# Nanobody edits against a DUF4242 domain-containing protein

A tyrosine on one of the target's strands sits at the heart of this site, touched by all three CDR loops of the starting nanobody. The target is a DUF4242 domain-containing protein from Bacillales. Every structure here is computed, and every statement about binding is a prediction from the modelled interface, not a measurement.

Target sequence: MPIYYFTFDAIPFSDNPEKKDCAGAYVCCWVDSIDVNFALAKAKGYMNSEGWEVIKVEEQFIATREQYEDDPENEDALECYDEAVSEGESAIFYIWPYDD

Starting nanobody: ELQLVESGGGLVQAGGSLTVSCAASGFTFSSLAMGWSRQAPGKERELVAGILPLGLTFYADTVKGRFTISRDNAKNTLYLQMNSLKPEDTAMYYCARMPLFSPKNRDGVFYWGQGTQVTVSG

Here is the predicted structure of the unmutated complex.
Amino acid sequence: MPIYYFTFDAIPFSDNPEKKDCAGAYVCCWVDSIDVNFALAKAKGYMNSEGWEVIKVEEQFIATREQYEDDPENEDALECYDEAVSEGESAIFYIWPYDD
Amino acid sequence: ELQLVESGGGLVQAGGSLTVSCAASGFTFSSLAMGWSRQAPGKERELVAGILPLGLTFYADTVKGRFTISRDNAKNTLYLQMNSLKPEDTAMYYCARMPLFSPKNRDGVFYWGQGTQVTVSG
Repeated sequence: MPIYYFTFDAIPFSDNPEKKDCAGAYVCCWVDSIDVNFALAKAKGYMNSEGWEVIKVEEQFIATREQYEDDPENEDALECYDEAVSEGESAIFYIWPYDD
Repeated sequence: ELQLVESGGGLVQAGGSLTVSCAASGFTFSSLAMGWSRQAPGKERELVAGILPLGLTFYADTVKGRFTISRDNAKNTLYLQMNSLKPEDTAMYYCARMPLFSPKNRDGVFYWGQGTQVTVSG
């Protein structure tokens, strides 16, 4: 099953505990899916379940394990790729914090 | 022992350009999401630019098209090229490591340096 990759620009829902400490996030998301439309819906559903509203898709493509292998700088991305293979989805959130 | 040291700030006339730099040590630089924040007198600090480990760059609307973030992984150095500077860009500029969260890892620690002052005279 293909692994689709998305980079999202996201904001926290009003009831998300992170909202008081952040303005938003950029999210790298990997999902297994049969096509891009199901993949996007699955990825957005996963973001929503984590308390985040996707406001923009910055990137999308079919990911391969090869693009992450043999580069220790991609270790976190490779772990997420492998997690999407085994669990169906994975993500890393990079947070825009508020001051104070 | 993460250390971030900014440099390159100074006084510049409106419309001018300036590059600030951030030297990083004590960690694997290329695997981190990094960014630049700024704080003007009497204002809250804002994140103005960031770069993700996989290479995507992003910008606050107030600087988009004028500022460019980049990094040199061989030198463990983050850069911010600032063009078409305006007096409202006057601020202390801080290099920062962005927190990350994943299902398996919550690293909520935000690191930044002492800052470098950029002053734009109009």

Numbering runs sequentially along each chain, not by an antibody scheme, and the central tyrosine is target Y94. Each round edits the parent sequence, meaning the best design so far, and is compared with it.

## Round 1: F58P

Given F58P, the model expects diminished binding. In the parent sequence, F58 of CDR2 rests against target Y26, while the proline variant has no reliable placement on the target. Proline removes both the aromatic ring and a backbone NH, and either loss could matter. F58 stays.

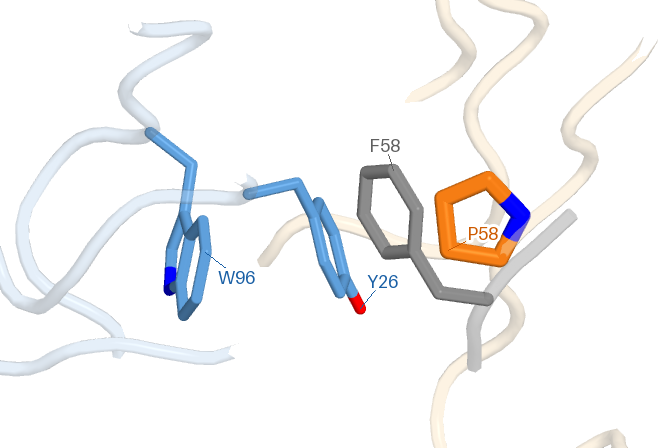
F58P, with the old side chain in gray, the new one in orange, and target Y26 and W96 in blue. Each close-up shows one of several predicted models, with close polar atoms joined by dashes; the text goes by what most predictions agree on, which may be fewer bonds.

## Round 2: P99Y

The model says P99Y weakens the interface. P99 in CDR3 touches target I95 and shares a backbone hydrogen bond with it. The tyrosine variant yields no trustworthy complex, so poor accommodation of the large ring is only a guess. The edit is dropped.

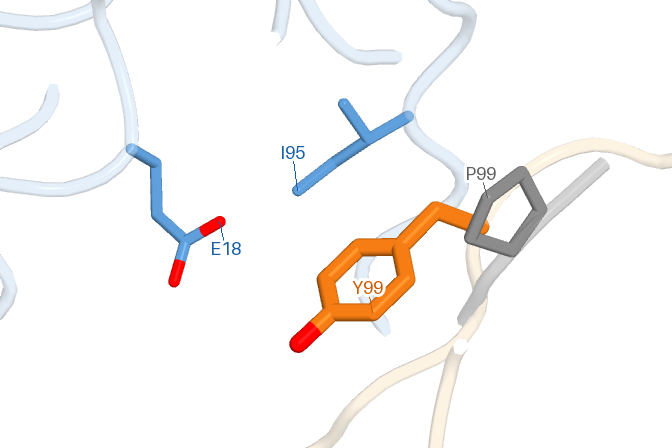
P99Y beside target E18 and I95.

## Round 3: F101I

Variant F101I comes out at about parity in predicted affinity. F101 in CDR3 contacts target E18 and I95, and its backbone bonds to that of target F93. Isoleucine gives up E18 but keeps the rest, suggesting that the ring is dispensable. The parent sequence keeps F101.

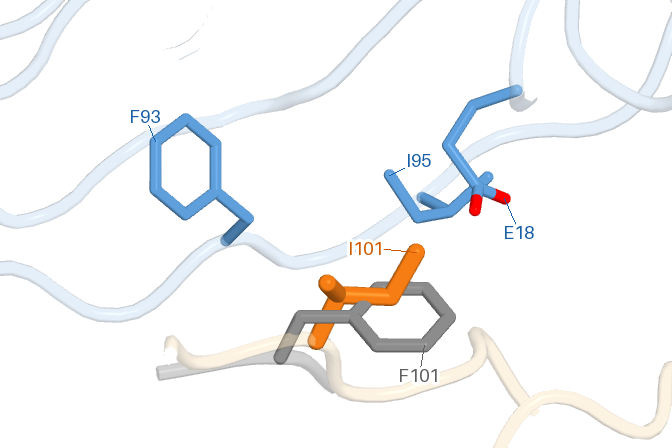
F101I with target E18, F93 and I95.

## Round 4: P53F

With P53F, expected binding is sharply diminished. P53 in CDR2 lies against target Y94, and the variant cannot be placed with confidence. A compact, rigid proline may shape the loop around that tyrosine in a way phenylalanine cannot. P53 stays.

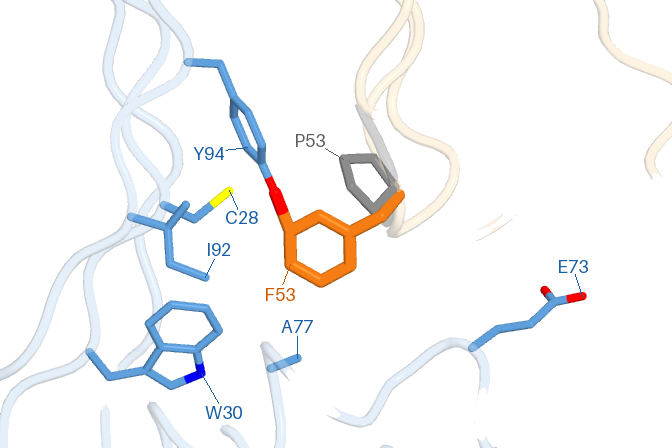
P53F among target C28, W30, E73, A77, I92 and Y94.

## Round 5: S31D

In the model, S31D greatly weakens the interface. S31 in CDR1 has no steady partner, and the variant's binding mode is uncertain, so contacts do not explain the result. One possibility is repulsion between the new carboxylate and nearby acidic residues such as target E73. The edit is dropped.

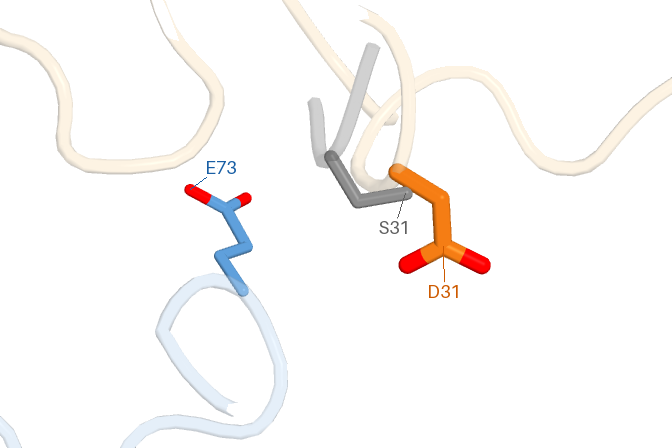
S31D near target E73.

## Round 6: P99G

Variant P99G brings a large predicted affinity gain. Glycine keeps the backbone hydrogen bond to target I95 while shedding proline's packing there. Binder K104 moves its salt bridge from target E83 to E79, and target E73 loses its hydrogen bond with binder S30 but gains contact with binder N73. Glycine's flexibility plausibly lets CDR3 settle better along the target strand. P99G enters the parent sequence.

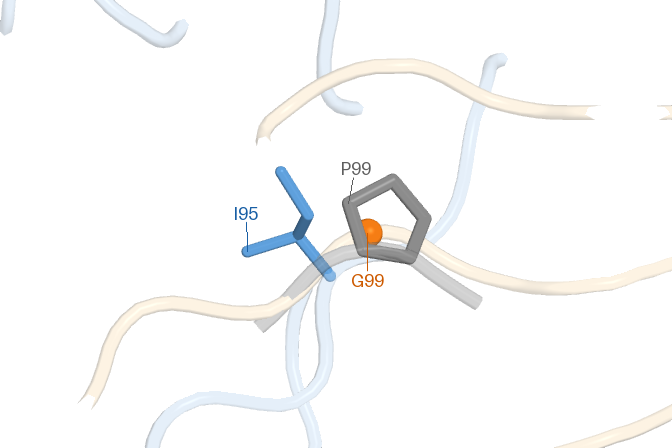
P99G beside target I95.

## Round 7: L54W

Given L54W, the model expects weaker binding. L54 in CDR2 nestles among target Y5, W30 and A77, whereas tryptophan meets target C28 and Y94 instead. The larger ring apparently cannot use leucine's niche, and its new contacts seem not to compensate. L54 stays.

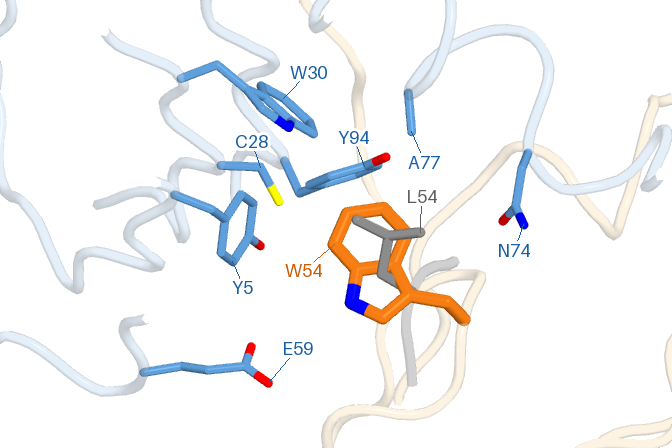
L54W with target Y5, C28, W30, A77 and Y94 among its neighbours.

## Round 8: S102L

The model says S102L weakens the interface severely. Either side chain at this CDR3 position touches target I92, but with leucine, binder F101 loses its packing against target E18 and I95, as does binder K104 against target E79. The added bulk probably displaces the surrounding loop. S102 stays.

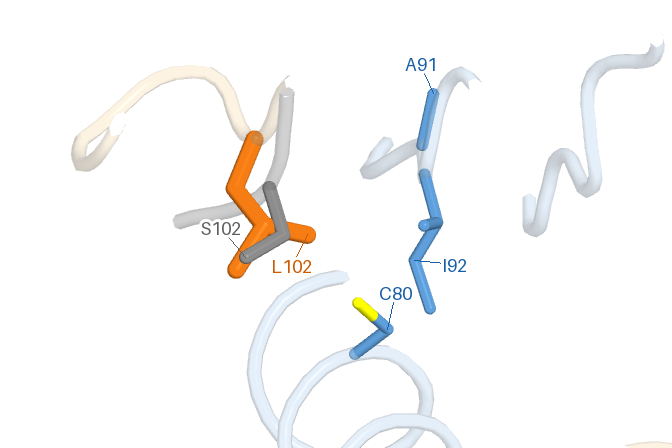
S102L with target C80, A91 and I92.

## Round 9: L56F

For L56F, the prediction is a large gain in affinity. L56 in CDR2 contacts target T7, E58 and E59. Phenylalanine holds all of these and also reaches target Y26, already the partner of binder F58. Extending this aromatic cluster at no cost to existing contacts is the likely benefit. L56F joins P99G in the parent sequence.

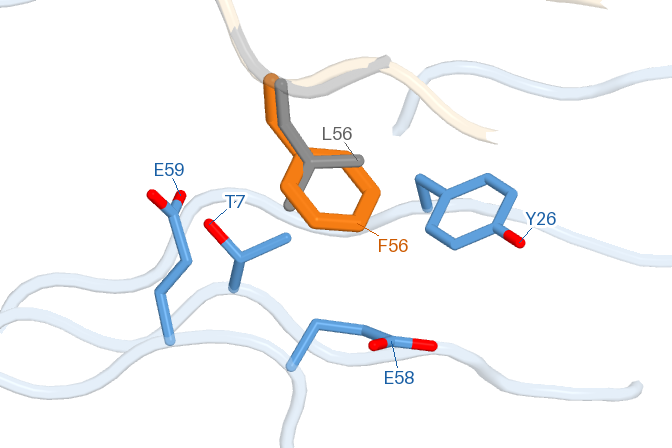
L56F with target T7, Y26, E58 and E59.

## Round 10: F101I

Given F101I on the L56F/P99G background, expected binding is essentially unaltered. Here both side chains contact target E18, F93 and I95, and the backbone bond to F93 persists. A branched hydrophobic residue seems to do the ring's job. F101 is retained.

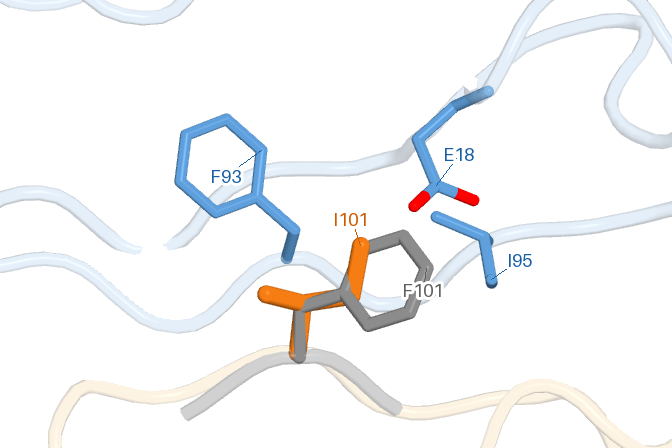
F101I beside target E18, F93 and I95.

## Round 11: G99A

The modelled interface is much weaker with G99A. The backbone bond to target I95 survives, but binder F101 loses contact with target E18 and I95, and framework R45 loses a backbone hydrogen bond to target D100. Such wide effects from a methyl group suggest either very little room or a backbone shape that favors glycine. G99 stays.

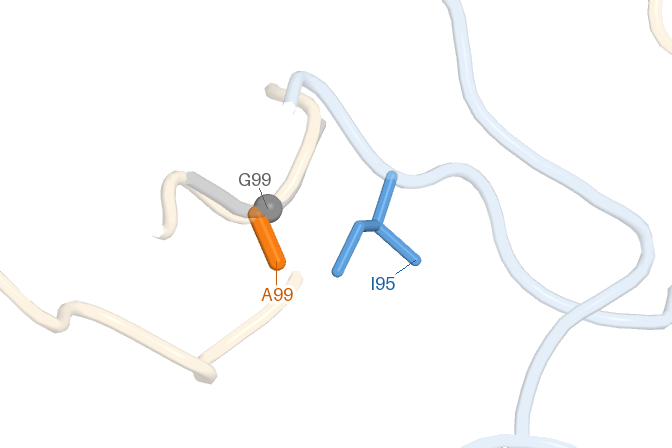
G99A beside target I95.

## Round 12: V109A

Variant V109A gives roughly equal predicted affinity. Neither valine nor alanine at this CDR3 position makes lasting contact with the target, which fits the neutral result. The parent sequence is unchanged.

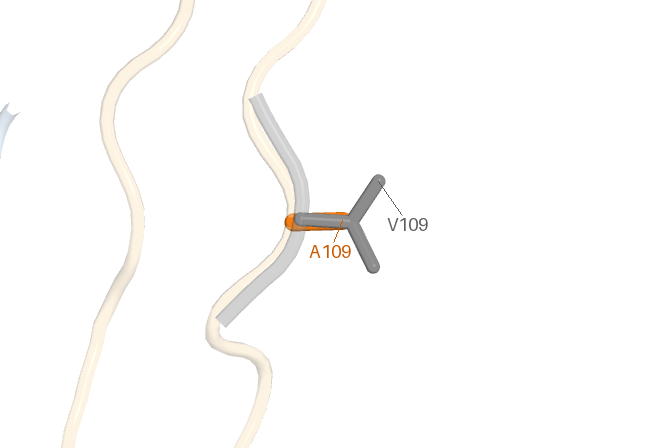
V109A, with no target residue close enough to draw.

## Round 13: K104R

With K104R, the model expects about the same binding. Lysine and arginine both lie against target E79 and form a salt bridge to it. This helix residue appears to accept either positive group from CDR3. K104 is retained.

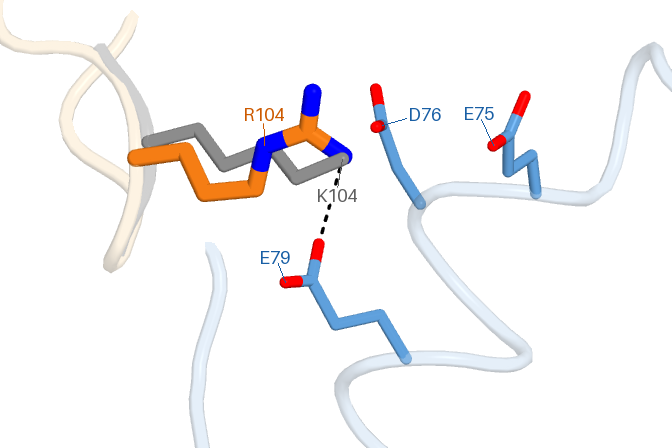
K104R with target E75, D76 and E79.

## Round 14: F58I

The model says F58I greatly weakens the interface. Isoleucine still touches target Y26, but binder F56 no longer does. In the framework, E44 loses contact with target D100, and R45 loses its backbone bond to the same residue. Together with F58P, this suggests that the F58 ring helps seat the nanobody beyond its own contact. F58 stays.

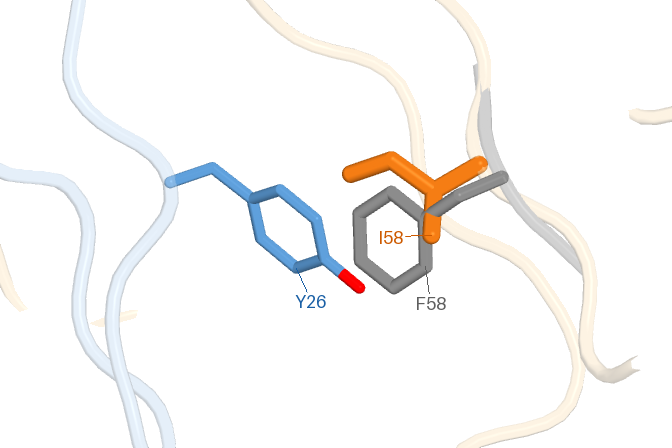
F58I beside target Y26.

## Round 15: L32Y

Variant L32Y yields a predicted affinity gain. Neither residue at this CDR1 position steadily touches the target, but neighbouring S31 gains a hydrogen bond to target D76. The effect is presumably indirect, with tyrosine adjusting how the loop sits. L32Y is carried forward.

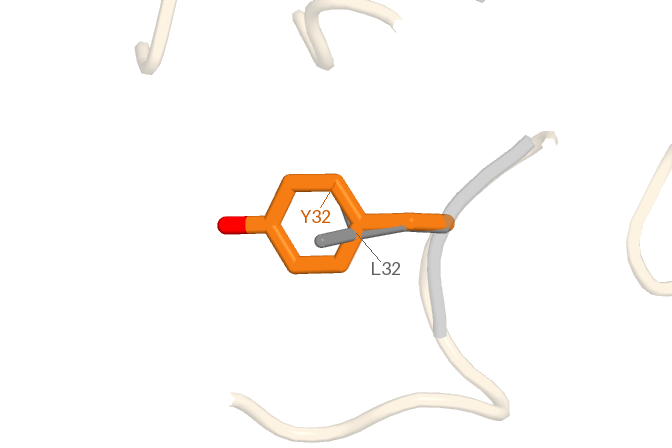
L32Y, with no target residue near enough to show.

## Round 16: G99I

Given G99I, the model expects greatly diminished binding. Isoleucine keeps the backbone bond to target I95 and adds packing against I95 and P97. However, target D100 loses its contact with binder E44 and its backbone bond with binder R45. Binder E44 also moves away from the like-charged target D99, evidently without rescuing the variant. As with alanine, a side chain here seems to disturb the wider fit. G99 stays.

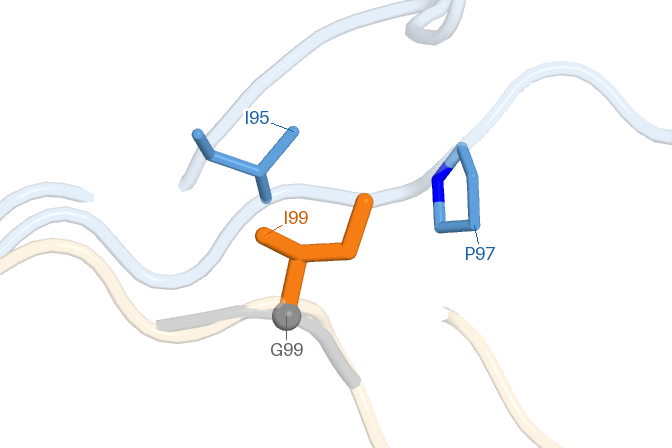
G99I with target I95 and P97.

## Final design: L32Y/L56F/P99G

The best design in the series carries L32Y/L56F/P99G. Its predicted binding is far better than that of the start, and its interface is modelled with confidence.

Final sequence: ELQLVESGGGLVQAGGSLTVSCAASGFTFSSYAMGWSRQAPGKERELVAGILPLGFTFYADTVKGRFTISRDNAKNTLYLQMNSLKPEDTAMYYCARMGLFSPKNRDGVFYWGQGTQVTVSG

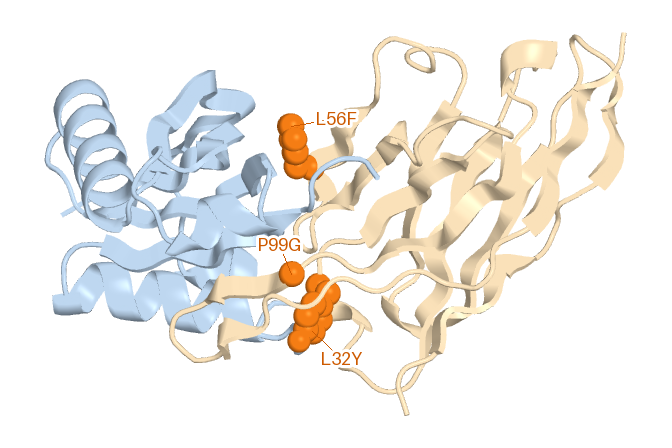
The whole final complex, with the target in pale blue, the binder in pale orange, and side chains that differ from the start as orange spheres.

## What this target wants from a binder

The predictions favor a CDR3 that pairs backbone to backbone with target F93 and I95. Glycine is the best residue tried at binder position 99, ahead of proline, tyrosine, alanine and isoleucine. Position 101 accepts phenylalanine or isoleucine, position 102 prefers small serine to leucine, and position 104 can offer lysine or arginine to target E79.

In CDR2, they favor hydrophobic side chains matched to each patch: proline at 53 against target Y94, leucine at 54 by target W30 and A77, and phenylalanines at 56 and 58 around target Y26. In CDR1, they favor tyrosine at 32, with serine at 31 to bond with target D76.

The binder edits to avoid are aspartate at 31, added bulk at 53, 54, 99 or 102, and loss of the ring at 58. In these models, a larger side chain at the interface helps where it adds to the contacts already present, and tends to hurt where it trades them away.